# Substitutions in an antibody Fv modelled against ribosomal protein bL21

The starting design was an antibody Fv placed across several strands and adjoining loops of its target, large ribosomal subunit protein bL21. All structures and binding outcomes described here were computed, and none was measured.

Target sequence: MYAVLQSGGKQHRVSEGQTVRLEKLDIATGETVEFDQVMMIANGDDIQIGGPFVTGGKITAEVVAHGRGDKVMIVKFRRRKYFRKHQGHRQWFTDVKITGIGA

Starting design: VH: EVQLVQSGAEVKKPGASVKVSCKASGFTLTNNLIHWVRQRPGQGLEWIGWIVSKADLKMFDPKFQGKARITVDASISTAYLELSRLRSDDTAVYYCSRNWLPYWGQGTLVTVSS VL: AVVMTQTPLSLPVTLGQPASISCKSSQSLLNSKGEHGLNWFQQRPGQSPKRLIYLASKLDSGVPDRFSGSGSGTDFTLKISRVEAEDLGVYYCWQDYGETDTFGQGTKLEIK

The two are predicted to dock like this:
């Protein structure tokens, strides 16, 4: 059984017990979170499809960690000499452990 | 009776595109997962991705992201796999399947050769 | 992505003898309900694949009871108690627990 949730404008396929990396959530480590933007739930051949969200669909999770992703280098070129401005930019993330999927 | 009937074999040159069809009968295509799986000659099965068209939702194996497109024309109960910038190692049989993979199409051979 | 590793890749057998095929995943496939997102498929020569086993150990409808699946976490086994001629072909494990689906490389079951 798995579901697809929408978080941070992205879609994530998740199963119970899986740790999933999402765009940052303002929820403390160790706290629970509920997702109601559940686009589908697949339980073997029993598939519930939202239009766009499954009615009563809910995914529960526990916040495991927060952090910063891989550094993205932004290089600005000036017409001469390349006054290179190496800006490290990292996307913040939240890791959650999926504890329940249901409708 | 559930059936998935695929389009006929294709021969393409490197750099071309191909569009394989999968016509569904016996169920409502838009309410189901439609998978695409390939099998290169003498090799194993490779999952490409799936579509749930009612939810406008697609998932792909990362190696096919940007190479494969999966679409549905609900008016004719048909799913499509489109592969772009074909290479000789894209030569394979391409299968469609439904949901938890109990029903498979007959396969479509795509041959990519110069 | 979850990597599925099958062993052996080729399994010569004698009809009437048992066969055993291993599948190992790079991550646990166990959910909180005690179920494993692992499935076994059979592909006879020239045919589309056919599902045999789902949730690691449950036989699909119409599959003979000489087939059995077992395992936990990352280690899974498909067994055939007595190989018949119709069992020859290639066997694949498949996982649907991770973010994407993946197949093992396949194990070809063939006559010695």
């Amino acid at each position: 059984m798995y579901a697809v949730l929408q978080s941070g404008g992205k879609q994530h396929r998740v199963s119970e017990g899986q740790t999933v990396r999402l765009e940052k959530l303002d929820i403390a480590t160790g706290e629970t979170v509920e997702f109601d933007q559940v686009m589908m739930i697949a339980n073997g051949d029993d598939i519930q499809i939202g239009g766009p969200f499954v009615t009563g669909g809910k995914i529960t999770a526990e916040v495991v960690a927060h952090g910063r992703g891989d550094k993205v280098m932004i290089v600005k070129f000036r017409r001469r000499k390349y006054f290179r401005k190496h800006q490290g930019h990292r996307q913040w993330f939240t890791d959650v452990k999926i504890t329940g999927i249901g409708a | 009776e559930v059936q998935l009937v695929q389009s006929g074999a294709e021969v393409k040159k490197p750099g071309a595109s191909v569009k394989v069809s999968c016509k569904a009968s016996g169920f409502t295509l838009t309410n189901n997962l439609i998978h695409w799986v390939r099998q290169r000659p003498g090799q194993g099965l490779e999952w490409i991705g799936w579509i749930v068209s009612k939810a406008d939702l697609k998932m792909f194996d990362p190696k096919f992201q940007g190479k494969a497109r999966i679409t549905v024309d609900a008016s004719i109960s048909t799913a499509y796999l489109e592969l772009s910038r074909l290479r000789s190692d894209d030569t394979a049989v391409y299968y469609c399947s439904r949901n938890w993979l109990p029903y498979w199409g007959q396969g479509t051979l795509v041959t990519v050769s110069s | 992505a979850v990597v599925m590793t099958q062993t052996p890749l080729s399994l010569p057998v004698t009809l009437g003898q048992p066969a055993s095929i291993s599948c190992k995943s790079s991550q646990s496939l166990l959910n909180s309900k005690g179920e494993h997102g692992l499935n076994w498929f059979q592909q006879r020569p020239g045919q589309s694949p056919k599902r045999l086993i789902y949730l690691a150990s449950k036989l699909d409808s119409g599959v003979p009871d000489r087939f059995s699946g077992s395992g936990s976490g990352t280690d899974f086994t498909l067994k055939i108690s007595r190989v018949e001629a119709e069992d020859l072909g290639v066997y694949y494990c498949w996982q649907d627990y991770g973010e994407t689906d993946t197949f093992g490389q396949g194990t070809k079951l063939e006559i010695k």

Numbering is sequential along each chain. The heavy chain covered a hydrophobic patch comprising target V4, M39, M40, I47 and I49, while the light chain made polar contacts with target R13, S15, E16 and D45. Each design was built from and compared with the reference, the best design so far, initially the starting Fv.

## Light-chain K33Y

Light-chain K33, in CDR-L1, formed a salt bridge with target E16. The K33Y variant was predicted to bind far worse. It could not be placed reliably, possibly because tyrosine removed a complementary charge and added a bulky ring.

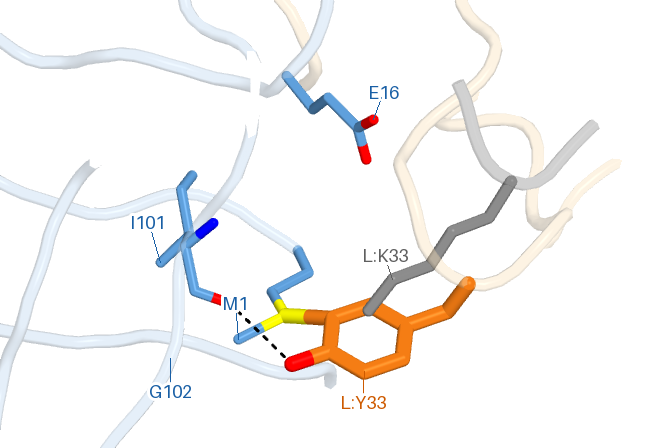
Light-chain K33Y, with the old side chain gray, the new one orange, and target residues including M1 and E16 blue. Dashes in these pictures mark polar contacts in a single prediction; the text goes by what most predictions agree on, which may be fewer bonds.

## Heavy-chain V52R and light-chain G98E

Heavy-chain V52 (CDR-H2) lay against target I49, and the backbone of light-chain G98 (CDR-L3) hydrogen-bonded to target R13. Introduced into the reference, V52R and G98E produced a large predicted loss in binding. No dependable pose emerged. Arginine may have suited the hydrophobic patch poorly, although neither substitution was isolated.

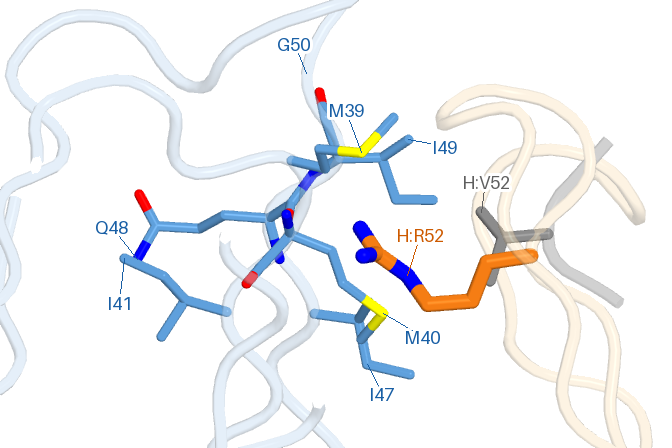
Heavy-chain V52R overlaid on the earlier pose, near target M40, I47 and I49.

## Light-chain D96W and Y97K

In CDR-L3, light-chain D96 hydrogen-bonded through its backbone to target R13, while light-chain Y97 bonded to target S15 and E16. Introducing D96W and Y97K decreased predicted affinity. Those bonds persisted and the tryptophan reached target Y2 and G44, although light-chain N31 left target E16. The contacts did not readily explain the decline.

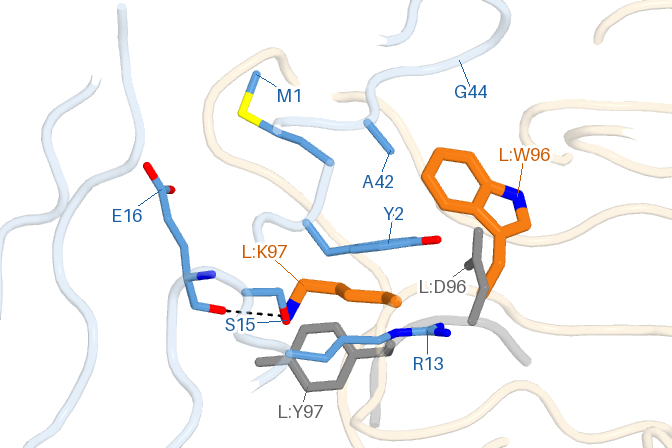
Light-chain D96W and Y97K with target Y2, R13, S15, E16 and G44.

## Heavy-chain N99K and light-chain S32K

Heavy-chain N99 (CDR-H3) contacted target I47, and light-chain S32 hydrogen-bonded to target E16. With both replaced by lysine, modelled binding was far worse. The pose was uncertain; a charge beside nonpolar target I47 was one possible cause.

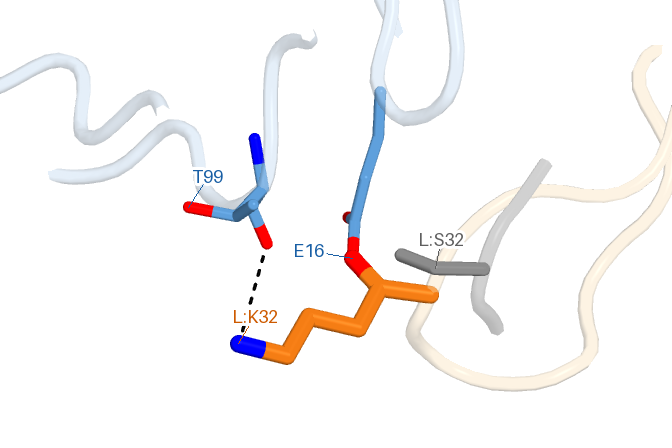
Light-chain S32K with target E16 and T99.

## Light-chain Y97H and D101N

Light-chain Y97 rested against target S15, and light-chain D101 formed a salt bridge with target R13. Together, Y97H and D101N produced a large loss in computed binding. No reliable complex was obtained. Neutral asparagine cannot form a salt bridge, but losing the tyrosine may also have mattered.

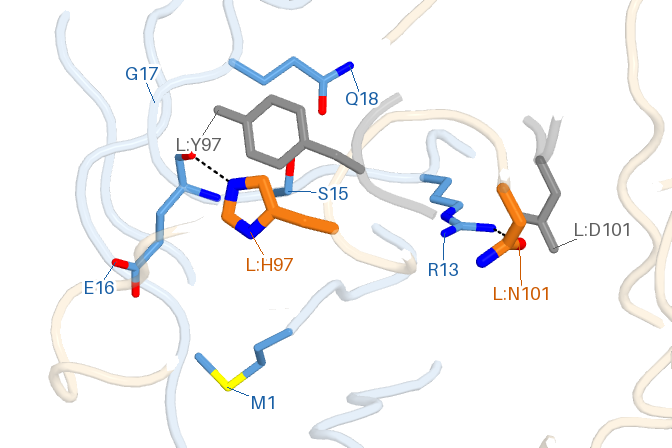
Light-chain Y97H and D101N with target R13, S15 and E16.

## Heavy-chain L57Q and light-chain G98L

Heavy-chain L57 (CDR-H2) nestled among target V4, Q11, M39 and M40, and light-chain G98 bonded to target R13. Introducing L57Q and G98L sharply decreased predicted affinity. The binding mode was unresolved. A polar amide may have weakened hydrophobic packing, or leucine may have crowded the glycine site.

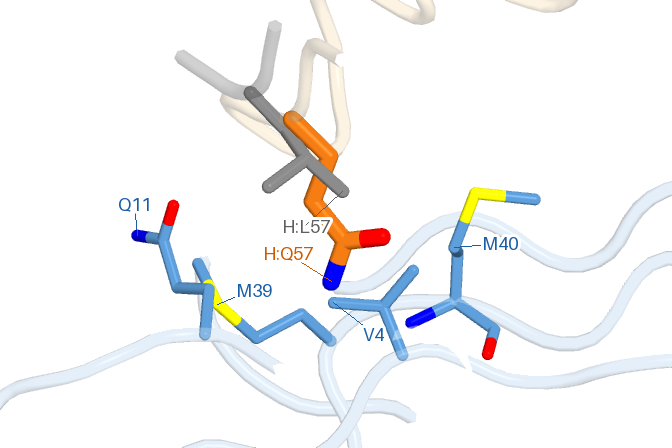
Heavy-chain L57Q overlaid on the earlier pose, near target V4, Q11, M39 and M40.

## Heavy-chain L33M and L57A

Heavy-chain L33 (CDR-H1) touched target M40 and I47, and heavy-chain L57 covered the adjoining surface around target V4 and M39. The L33M/L57A variant was predicted to bind far worse. Its placement was unreliable. Alanine plausibly left a cavity, though the methionine's effect could not be separated.

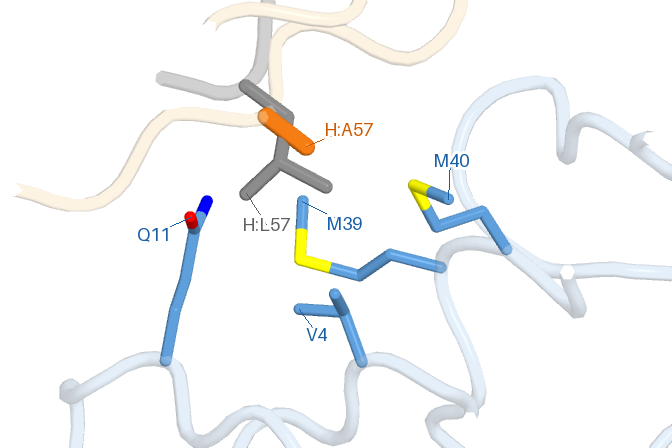
Heavy-chain L57A with target V4, Q11, M39 and M40.

## Heavy-chain N99K and light-chain K33Y

Heavy-chain N99 adjoined target I47, and light-chain K33 paired with target E16. Combining N99K and K33Y produced a large predicted loss in binding. No trustworthy pose resulted, as with K33Y alone, so the design revealed little about N99K.

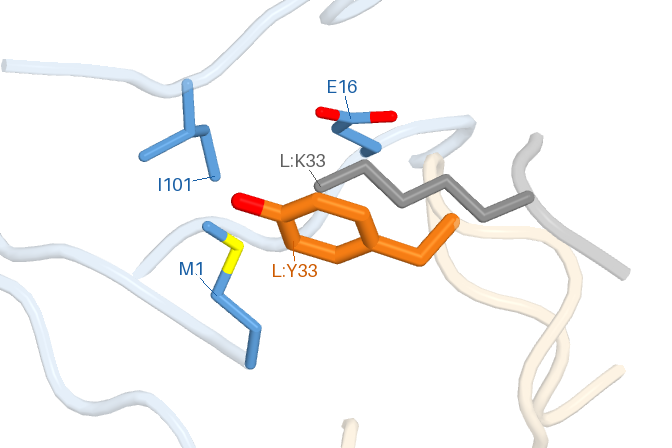
Light-chain K33Y overlaid on the earlier pose, near target M1, E16 and I101.

## Heavy-chain L33I

Heavy-chain L33, against target M40 and I47, was exchanged for its β-branched isomer. Introducing L33I increased predicted affinity, and this design became the reference. Isoleucine kept both contacts, while heavy-chain W50 gained target Y2 and R13, and heavy-chain K54 gained target G50. Heavy-chain W100 and light-chain N31 and D96 lost contacts. The altered branching may have seated the neighbouring CDR-H2 more favorably.

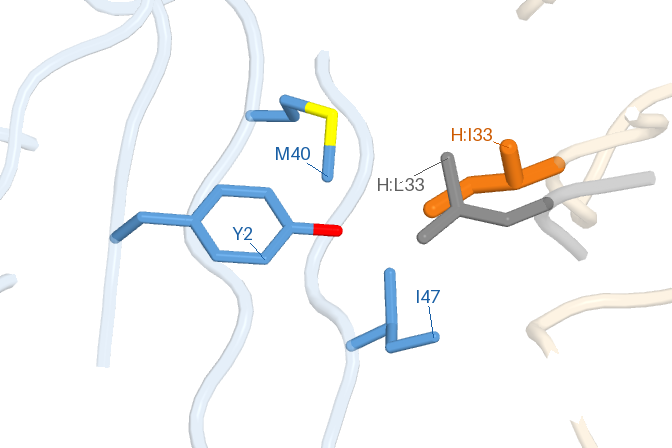
Heavy-chain L33I with target Y2, M40 and I47.

## Light-chain E99P

Light-chain E99 only grazed target H12, R13, Q18 and V20. The E99P variant was predicted to bind about as well as the reference and was not retained. Proline stayed marginal to the interface, which probably explained the tolerance, although light-chain T100 lost a backbone hydrogen bond to target R13.

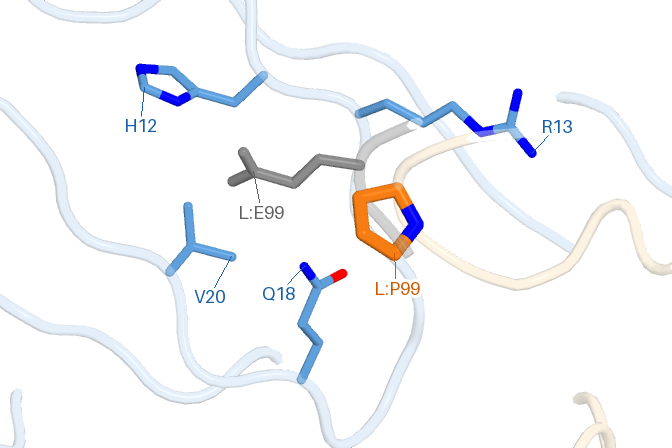
Light-chain E99P with target H12, R13, Q18 and V20.

## Light-chain Y97Q and G98S

Light-chain Y97 and G98 engaged target R13, S15 and E16. Introduced into the reference, Y97Q and G98S produced a loss in modelled binding. Both positions kept their backbone hydrogen bonds, but glutamine lacked the packing against target S15 and the bond to target E16, which may have contributed.

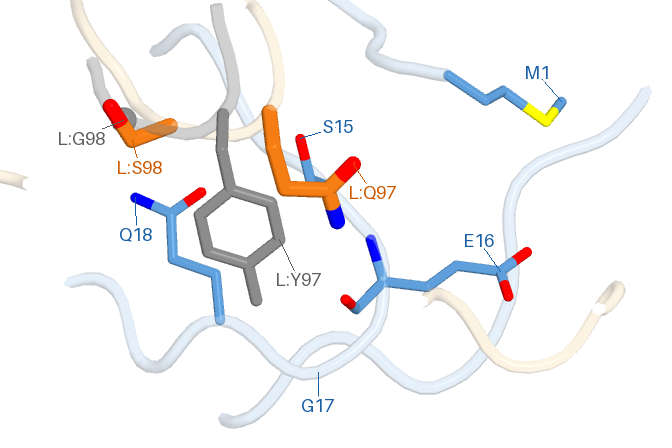
Light-chain Y97Q and G98S with target S15, E16 and Q18.

## Light-chain E35D

Light-chain E35 (CDR-L1) made glancing contact with target M1. Introducing E35D left predicted affinity essentially unchanged, and the reference was kept. The shorter acid only brushed target N43, apparently exchanging one weak contact for another.

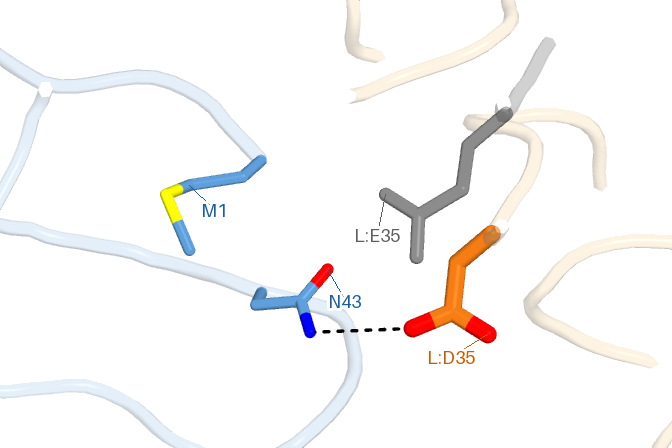
Light-chain E35D with target M1 and N43.

## Light-chain Y97E

Light-chain Y97 lay against target S15 and hydrogen-bonded to the backbone of target E16. For the Y97E variant, computed binding was far worse. Glutamate kept the backbone bond to target S15 and gained a bond to target M1, but lost the other tyrosine contacts. Heavy-chain W50 also parted from target V4 and R13. Loss of the ring, perhaps compounded by repulsion from target E16, was a plausible cause.

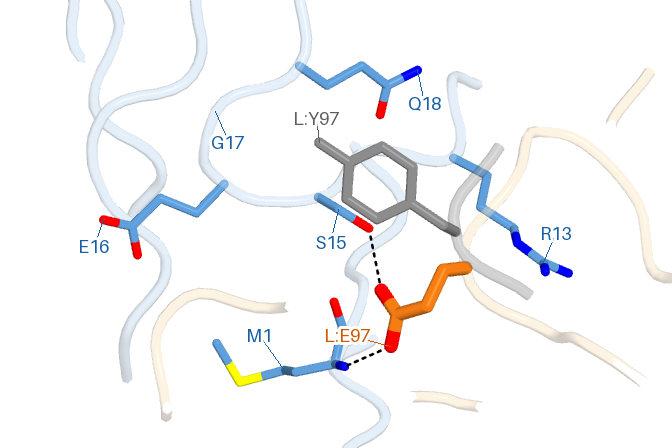
Light-chain Y97E with target M1, R13, S15 and E16.

## Light-chain S32R

Light-chain S32 hydrogen-bonded to target E16. S32R produced no appreciable change in predicted binding and was not carried forward. Arginine lay along target E16, G17 and T99, and this added contact may merely have offset the lost hydrogen bond.

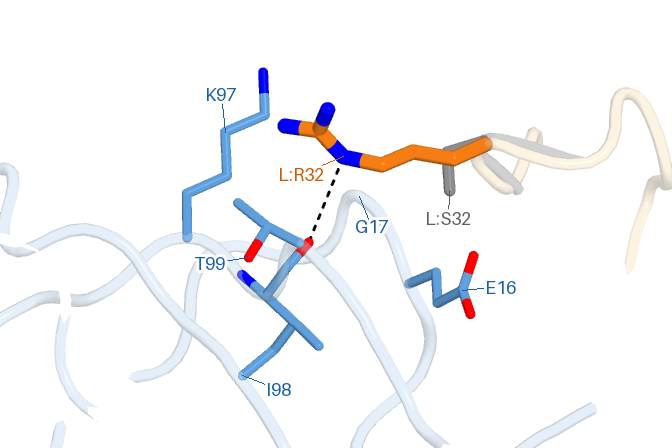
Light-chain S32R with target E16, G17 and T99.

## Heavy-chain K54F and A55K

In CDR-H2, heavy-chain K54 ran along target I49, G50 and G51, and heavy-chain A55 shared a backbone hydrogen bond with target G50. Introducing K54F and A55K greatly decreased predicted affinity. Both new residues only skimmed the target and the bond disappeared, suggesting that the bulkier pair could not approach this glycine-containing loop closely.

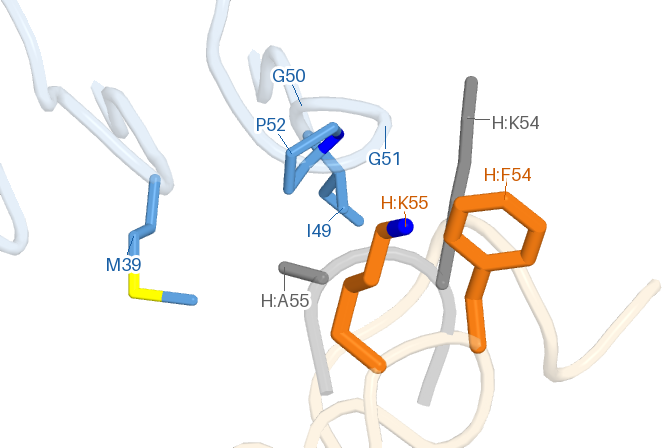
Heavy-chain K54F and A55K with target I49, G50, G51 and P52.

## Heavy-chain W100A and light-chain E35D

Heavy-chain W100 (CDR-H3) had no persistent target contact in the reference, and light-chain E35 scarcely reached target M1. The W100A/E35D variant was predicted to bind better and became the reference. Alanine met target G44, aspartate hydrogen-bonded to target N43, and heavy-chain W50 gained a hydrogen bond to target Y2. Because E35D alone had been neutral, removing the large indole may have allowed a closer approach, but W100A was never examined alone.

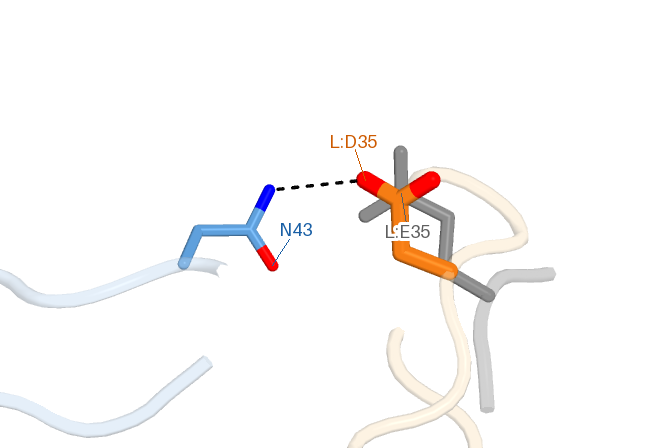
Light-chain E35D with target N43, the old binder overlaid on the new pose.

## Heavy-chain L33I and W100A with light-chain E35D

The best design carried these three substitutions. Its interface was modelled with confidence, and it was predicted to bind far better than the starting Fv.

Final design: VH: EVQLVQSGAEVKKPGASVKVSCKASGFTLTNNIIHWVRQRPGQGLEWIGWIVSKADLKMFDPKFQGKARITVDASISTAYLELSRLRSDDTAVYYCSRNALPYWGQGTLVTVSS VL: AVVMTQTPLSLPVTLGQPASISCKSSQSLLNSKGDHGLNWFQQRPGQSPKRLIYLASKLDSGVPDRFSGSGSGTDFTLKISRVEAEDLGVYYCWQDYGETDTFGQGTKLEIK

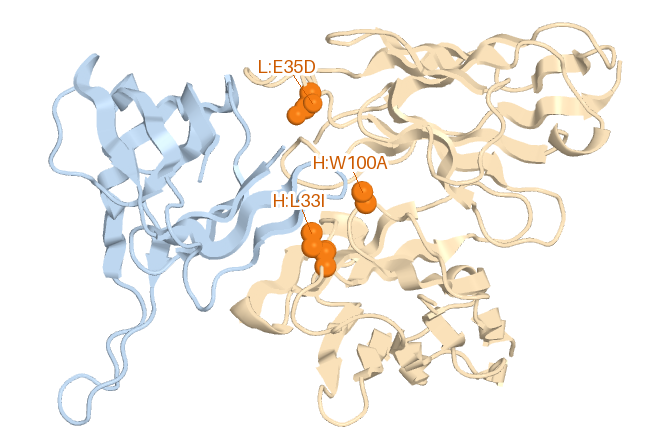
The final complex, with the target pale blue, the binder pale orange and side chains differing from the start as orange spheres.

## What the predictions favored

Over target V4, M39, M40, I47 and I49, the predictions favored closely fitting nonpolar side chains: heavy-chain I33, V52 and L57, with heavy-chain W50 also engaging target Y2. Near target N43 and G44, they favored small heavy-chain A100 combined with the short acid of light-chain D35.

On the polar side, they favored keeping tyrosine at light-chain position 97 against target S15 and E16. The best design also retained light-chain G98 and acidic D101 at target R13, light-chain S32 at target E16, and basic light-chain R51 at target D45.

The clearest substitutions to avoid were light-chain K33Y and Y97E, each disfavored alone, although light-chain K33 was not among the final contacts. Charged, polar or truncated replacements over the hydrophobic patch and added bulk beside target G50 were also disfavored, but that evidence came only from paired substitutions.